# Designing a minibinder for toxin CcdB

The target is toxin CcdB from Devosia: MAQFDVYHVDGTLLLDIQTDLLGLFPSRLVAPLRKQDIELSPHHRLNPRLTVLGEPHVLVIQHLSAVRTSILGRPVDNLDRYYDEIKSAYDMIFNGF

The starting binder is: SRERVKDLARRIVRGEMTPEEIVEEAVEIIREALGPSEEELERYRQQLERVIVRLASEFGPNNLAAIVYLFLERQGVLEQADIFFEAMVEAANS

Computed backbone of the complex, before any changes:
Amino acid sequence: MAQFDVYHVDGTLLLDIQTDLLGLFPSRLVAPLRKQDIELSPHHRLNPRLTVLGEPHVLVIQHLSAVRTSILGRPVDNLDRYYDEIKSAYDMIFNGF
Amino acid sequence: SRERVKDLARRIVRGEMTPEEIVEEAVEIIREALGPSEEELERYRQQLERVIVRLASEFGPNNLAAIVYLFLERQGVLEQADIFFEAMVEAANS
């Protein structure tokens, strides 16, 4: 498993934002990816629109949770191609929105 | 110390802390780990306070704990961040 892997868990897509520098911890810090047909966030930089599995989604970076790796299964996508957008959203948590 | 970090994580997840208490304890972890100037420490306090206080009405205890974890990681306090994360996960599962 690697940073920015996407998992499908119980009808929800979860983006793994955990750095790989934390070693072999049995949990990952994740944030949800919502299908774009949900109510749109006014904060496009905080909640960027990303294409996942060919469909538009919104990253809700501020809805963080820790989940055990045993529930994640195999990744279904990886969003490293959106590194700048995800890092910008991550930084906005602490820089203000 | 190791035990202070674990205690903070557990108390946050259990909902036993006010936003202000969370900020002060997290800042003290930074003070012990990095030894910054009082001016740098005040900047860390203001940054974390803004996030925690602003979002406390919308976040549950697990989300606030995750924010503190990311704050420690962002400041480069990686050993303490790892200790915090482990305790946070254990408390959330109990």

All structures, and all judgments of whether binding rises, falls or holds, are computed rather than measured.

## Helices 4 and 5

Step 1 is Arg74→Ala + Glu86→Arg. Binder Arg74 forms a salt bridge with target Asp91 and lies against Phe94, while binder Glu86 touches target Phe25. Scored against the target, the variant shows a predicted loss in affinity. It cannot be placed reliably, and the removal of Arg74's charge pairing is one plausible cause.

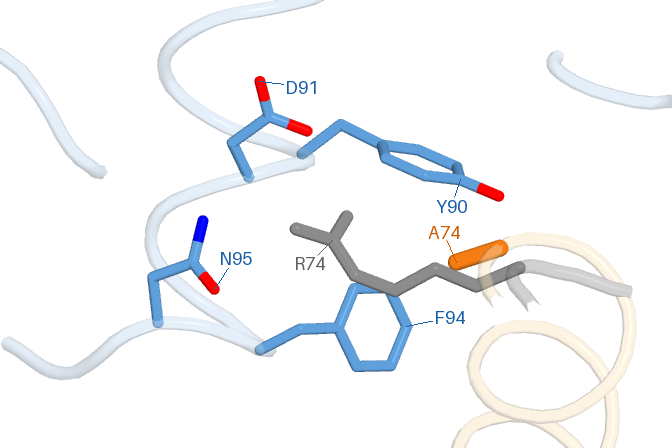
Arg74→Ala near target Asp91 and Phe94, with the old side chain gray, the new one orange and target residues blue. These views use one predicted model apiece and draw its polar contacts as dashes; the text goes by what most predictions agree on, which may be fewer bonds.

Step 2 tries Leu70→Tyr + Phe85→Trp. Leu70 meets target Leu64, Tyr90 and Phe94; Phe85 covers target Phe25, Ser27, Arg28 and Ala66. The result is predicted to bind far more loosely than the running best, still the starting design. Its position is uncertain, perhaps because either larger side chain crowds its site.

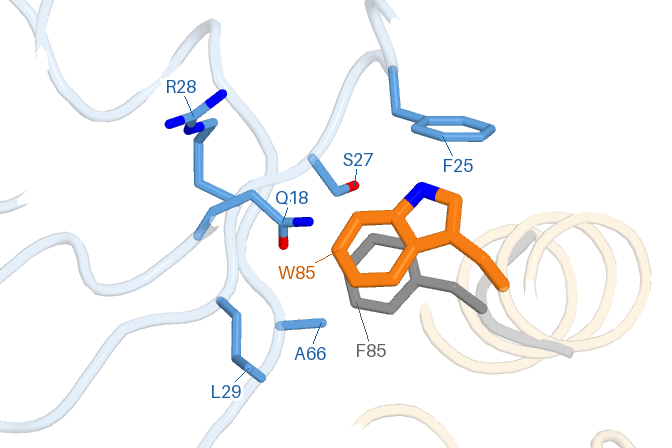
Phe85→Trp beside target Phe25, Ser27, Arg28 and Ala66.

Step 3 combines Glu73→Gln + Arg74→Gly. Glu73 hydrogen-bonds to target Thr19 and Tyr90, next to Arg74's salt bridge. In this binder, the pair sharply reduces predicted binding, and no dependable complex emerges. Glycine cannot reach target Asp91 and may also destabilize helix 4.

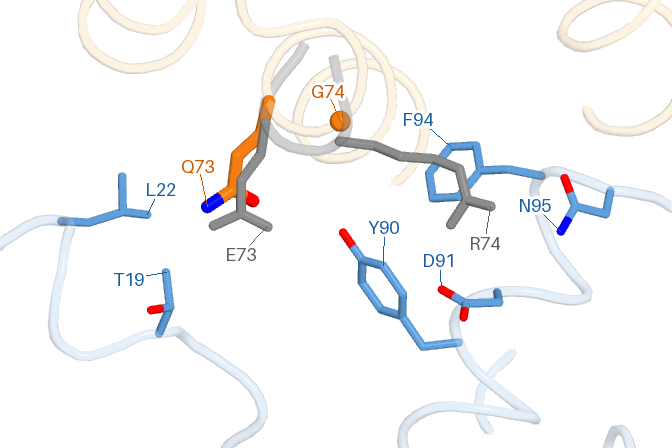
Glu73→Gln + Arg74→Gly near target Thr19, Tyr90, Asp91 and Phe94.

Step 4 makes Ile67→Phe + Asp82→Tyr. Ile67 touches target Phe94, and Asp82 touches target Leu22. Judged against the running best, the modelled hold is firmer, so both mutations are kept. Phe67 spans target Gln62, Leu64 and Ile93, while Tyr82 reaches target Phe25. Aromatic rings probably cover these largely greasy surfaces better, though their contributions cannot be separated.

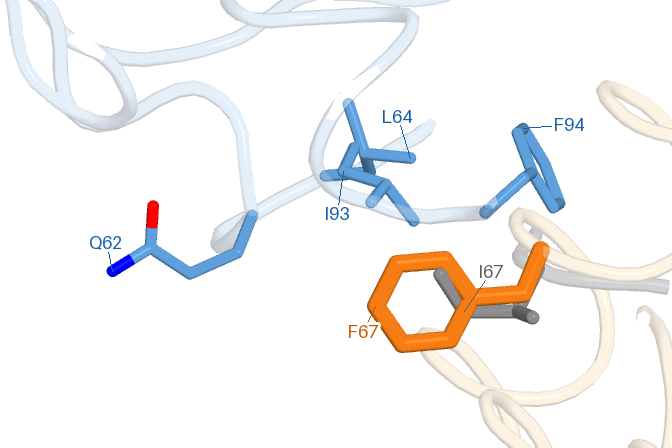
Ile67→Phe among target Gln62, Leu64, Ile93 and Phe94.

Step 5 is Arg50→Lys + Phe67→Leu. Arg50 only grazes target Phe94, Asn95 and Gly96, whereas Phe67 rests against target Gln62, Leu64 and Ile93. The variant shows a large computed loss in affinity. Lys50 finds no lasting partner, and Leu67 merely brushes target Leu64, Ile93 and Phe94, suggesting that leucine underfills the site.

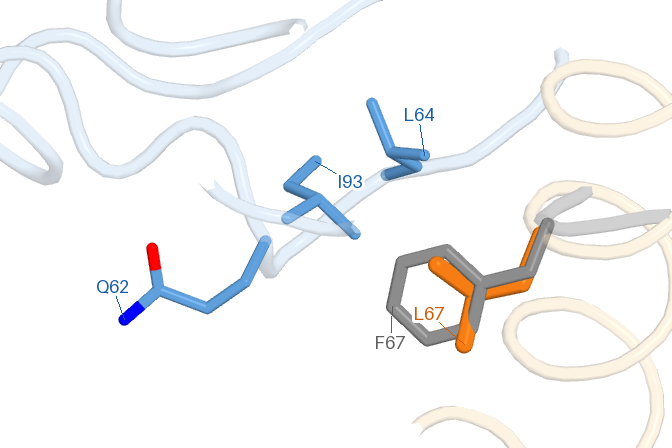
Phe67→Leu beside target Gln62, Leu64 and Ile93.

Step 6 tries Glu73→Lys + Val89→Tyr. Glu73 now hydrogen-bonds to the backbone of target Thr19, and Val89 touches target Ser27. This binder is expected to be much looser than the running best. With its placement unresolved, either the charge reversal or tyrosine's bulk could be responsible.

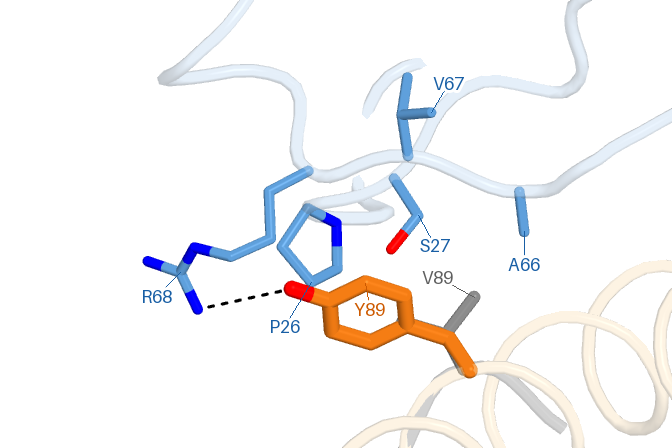
Val89→Tyr near target Ser27, Ala66 and Arg68.

## Helix 3 and the neighboring contacts

Step 7 makes Leu55→Gln + Glu86→Gln. Leu55 lies against Phe97, the target's last residue, while Glu86 has no persistent contact in the running best. Together they boost predicted binding, and both are carried forward. Gln55 stays against Phe97 and adds a hydrogen bond to its backbone, binder Phe59 gains contact with Phe97, and Gln86 skims target Phe25. Glutamine may suit position 55 because its amide can pair with the exposed chain end.

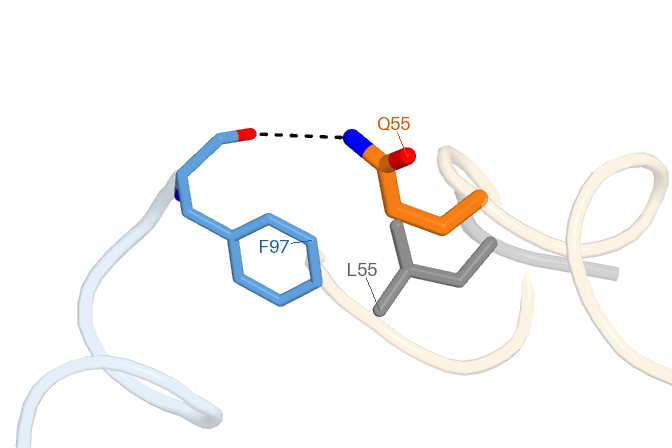
Leu55→Gln beside target Phe97.

Step 8 combines Gln46→Lys + Met88→Phe. Gln46 makes no regular target contact, and Met88 just brushes target Ala66. The computed hold is looser than that of the running best. Lys46 also stays clear of the target, while Phe88 settles against Ala66; these contacts do not explain the loss.

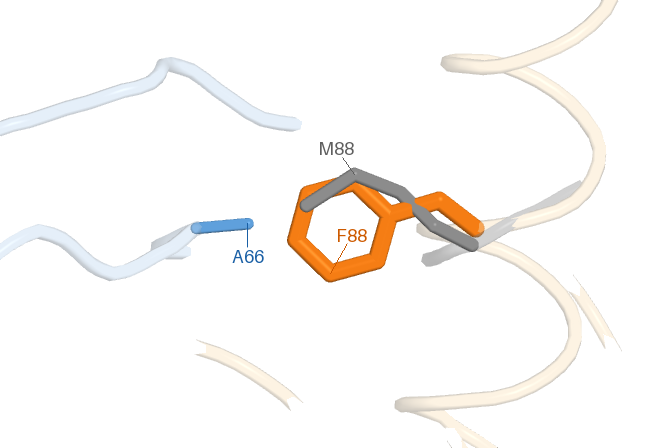
Met88→Phe beside target Ala66.

Step 9 is Asn63→Gln + Tyr82→Gln. Asn63 hydrogen-bonds to the backbone of target Gln62 and Leu64, and Tyr82 now leans on target Leu22. The prediction is a loss in affinity. Gln82 touches target Leu22 and Phe25, but the binder's Gln63 makes neither backbone bond. An extra methylene probably carries the amide out of position.

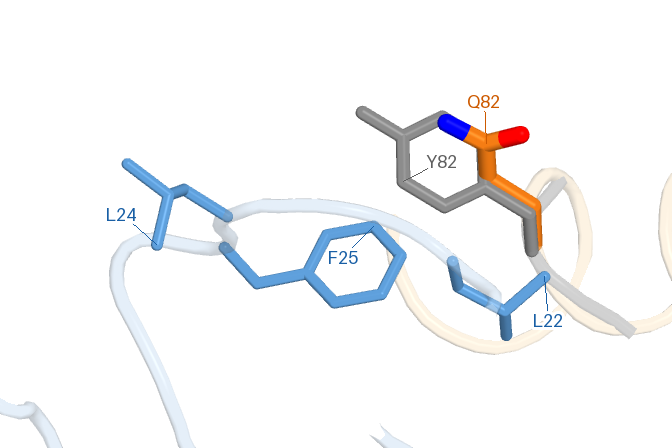
Tyr82→Gln near target Leu22, Leu24 and Phe25.

Step 10 tries Val51→Thr + Phe67→Val. Val51 nestles against target Ile93, Phe94 and Phe97, and Phe67 shares the Ile93 contact. The result is a far looser predicted binder, with no trustworthy docking position. Adding a hydroxyl and removing a ring likely both weaken this hydrophobic cluster.

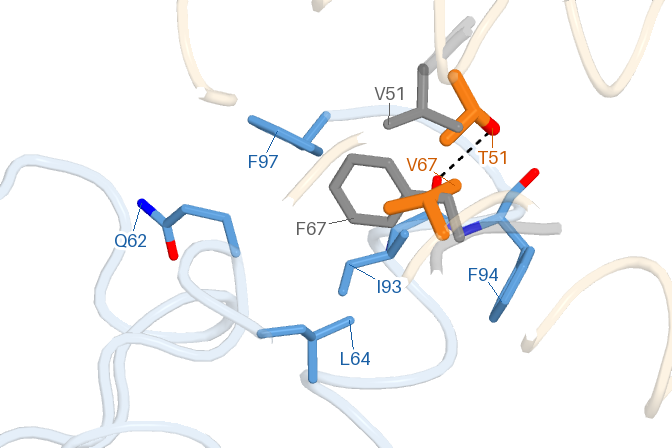
Val51→Thr + Phe67→Val around target Leu64, Ile93, Phe94 and Phe97.

## The binder's loop and the flanks of the interface

Step 11 makes Phe59→Val + Val89→Glu. Phe59, in the loop, bridges target Gln62 and Phe97; Val89 touches target Ser27. These mutations greatly reduce modelled binding. Glu89 meets target Ala66 and forms a salt bridge with Arg68, but Val59 no longer reaches Phe97, and binder Arg50 and Val51 lose contacts nearby. The new charge pair apparently cannot compensate.

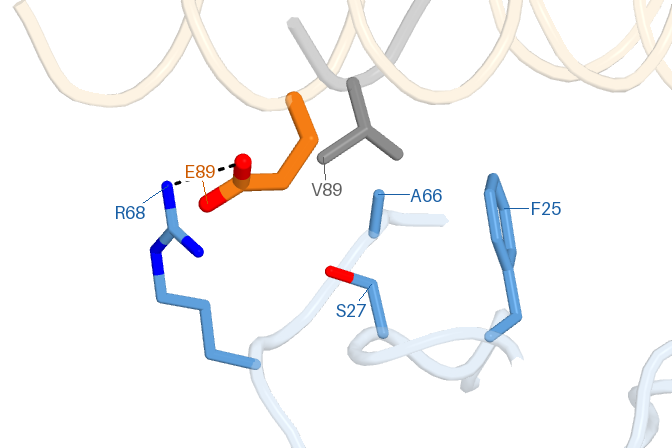
Val89→Glu near target Ser27, Ala66 and Arg68.

Step 12 combines Gln47→His + Phe85→Tyr. Gln47 touches target Phe94, while Phe85 sits among target Gln18, Phe25, Ser27, Arg28, Leu29 and Ala66. The predicted hold is much looser, and the binding geometry is uncertain. Phe85's pocket may lack room for a hydroxyl, although His47 could also contribute.

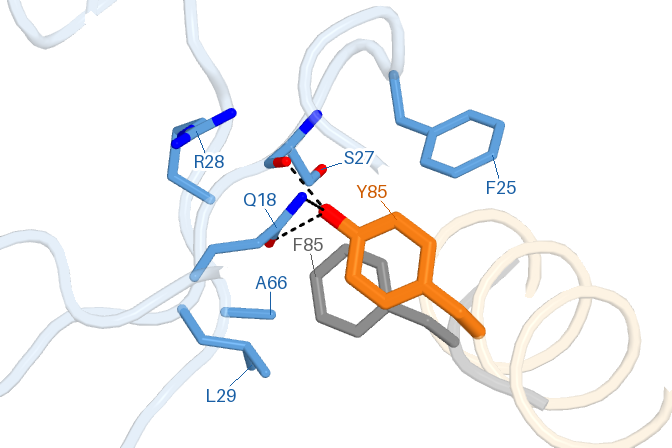
Phe85→Tyr among target Gln18, Phe25, Ser27 and Leu29.

Step 13 is Ala66→Arg + Tyr69→Phe. Binder Ala66 faces target Leu64; Tyr69 hydrogen-bonds to target Gln18 and touches Leu22 and Leu29. The variant shows a steep predicted loss in affinity, without a credible bound arrangement. Arginine is probably too bulky for alanine's place, and phenylalanine lacks the hydrogen-bonding hydroxyl.

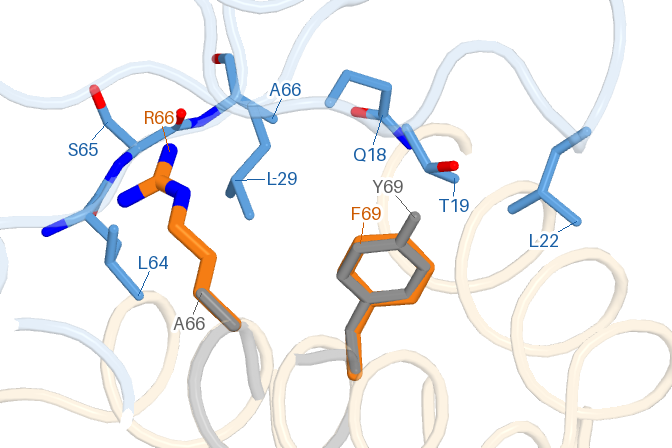
Ala66→Arg + Tyr69→Phe, overlaid on the earlier design's pose, near target Gln18, Leu29 and Leu64.

Step 14 tries Glu73→Leu + Asn93→Gln. Glu73 touches target Thr19 and bonds to its backbone, while Asn93 grazes target Arg68. This binder is predicted to be about as tight as the running best, which stays unchanged. Leu73 keeps the Thr19 contact without the bond, Gln93 hydrogen-bonds to Arg68, and binder Leu70 picks up target Leu29 and Leu64. Gains may offset losses, but Glu73's charge seems dispensable in this combination.

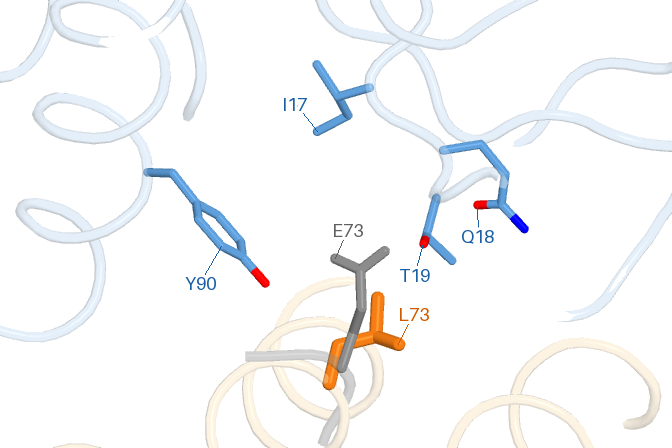
Glu73→Leu near target Gln18, Thr19 and Tyr90.

Step 15 makes Phe59→Gln + Glu73→Ser, replacing the ring against target Gln62 and Phe97 and the side chain bonded to target Thr19. The pair strongly reduces computed binding and leaves the complex ill-defined. Glutamine offers less hydrophobic surface, and serine may be too short to touch Thr19 as glutamate and leucine do.

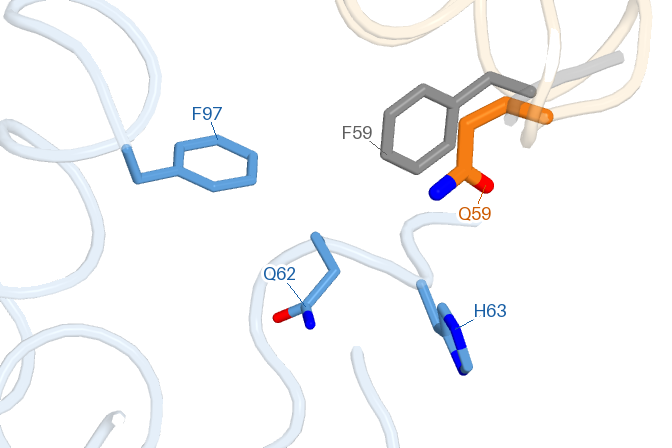
Phe59→Gln near target Gln62, His63 and Phe97.

Step 16 combines Phe59→Tyr + Met88→Leu, changing that same ring and the light contact with target Ala66. The expected hold is far looser, and the binder has no reliable placement. Both mutations are conservative, and the original contacts offer no clear explanation.

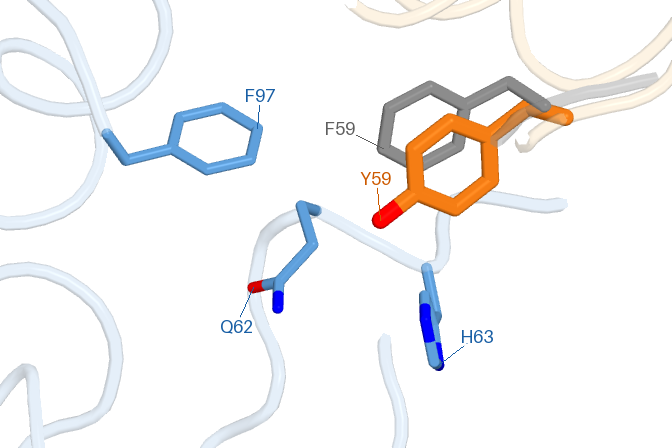
Phe59→Tyr, overlaid on the earlier design's pose, near target Gln62, His63 and Phe97.

## The pocket around binder position 85

Step 17 is Phe71→Lys + Phe85→Leu. Phe71 rests on target Phe94, and Phe85 fills the pocket between target Gln18, Phe25, Leu29 and their neighbors. A large loss in affinity is predicted. Lys71 still touches Phe94, but Leu85 retains only target Ser27. Nearby binder residues gain contacts with target Ser27 and Ala66, yet these apparently cannot replace the rings.

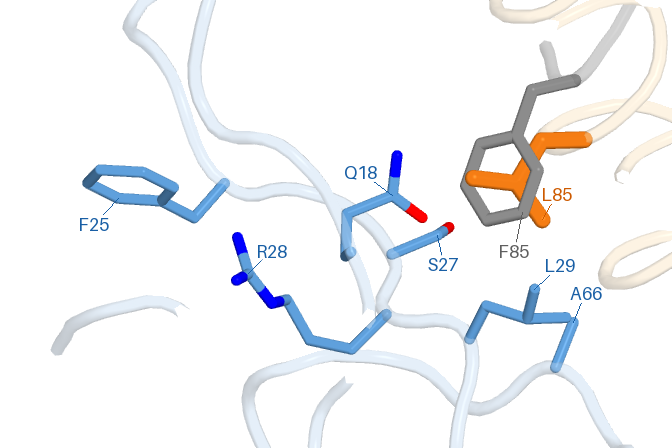
Phe85→Leu among target Gln18, Phe25, Ser27 and Leu29.

Step 18 tries Leu78→Asn + Phe85→Gln. Leu78 covers target Leu21 and Leu22, while Phe85 occupies its pocket. The modelled binder is much looser than the running best. Asn78 loses Leu21; Gln85 hydrogen-bonds to target Gln18 and Ser27 and touches Phe25, but gives up Arg28, Leu29 and Ala66. Polar bonds seem a poor exchange for hydrophobic burial here.

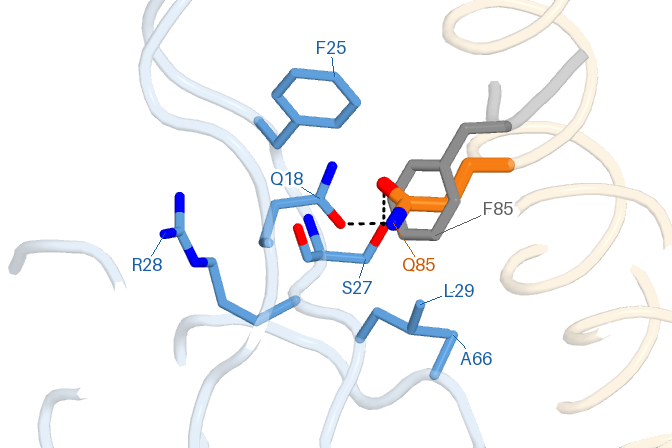
Phe85→Gln among target Gln18, Phe25, Ser27 and Leu29.

## The complete interface

The best design comes from step 7 and carries Leu55→Gln + Ile67→Phe + Asp82→Tyr + Glu86→Gln. It has a confidently modelled interface and is predicted to bind far better than the start.

Its sequence is: SRERVKDLARRIVRGEMTPEEIVEEAVEIIREALGPSEEELERYRQQLERVIVRQASEFGPNNLAAFVYLFLERQGVLEQAYIFFQAMVEAANS

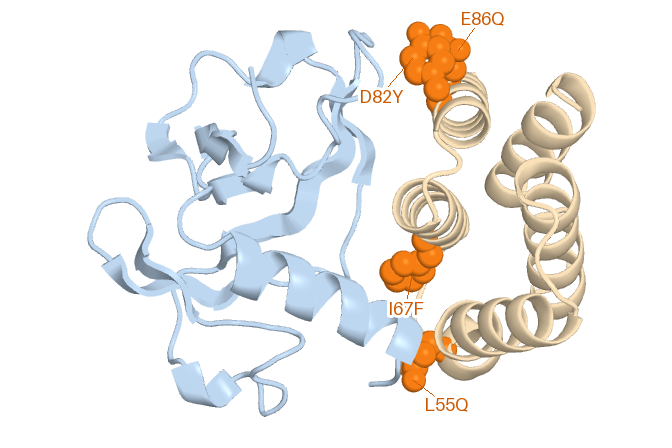
The whole final complex, with the target pale blue, the binder pale orange and side chains that differ from the start as orange spheres.

Because mutations came in pairs, preferences at single positions remain inferences. The predictions favor hydrophobic coverage of target Leu64, Tyr90, Ile93, Phe94 and Phe97, supplied by binder Val51, Phe59, Ala66, Phe67, Leu70 and Phe71. On the other side, they favor Phe85 in the pocket by target Phe25 and Leu29, with binder Leu78 and Tyr82 over target Leu22.

The favored polar side chains have specific partners: binder Gln55 and Asn63 bond to target backbone, Tyr69 to target Gln18, and Arg74 to target Asp91. Binder position 73 appears to accept glutamate or leucine against target Thr19.

The predictions argue against shrinking Phe67, replacing Phe59 or Phe85 even with tyrosine, lengthening Asn63, removing Arg74, or adding bulk at binder positions 66 and 70. They also discourage trading hydrophobic coverage for a new hydrogen bond or salt bridge.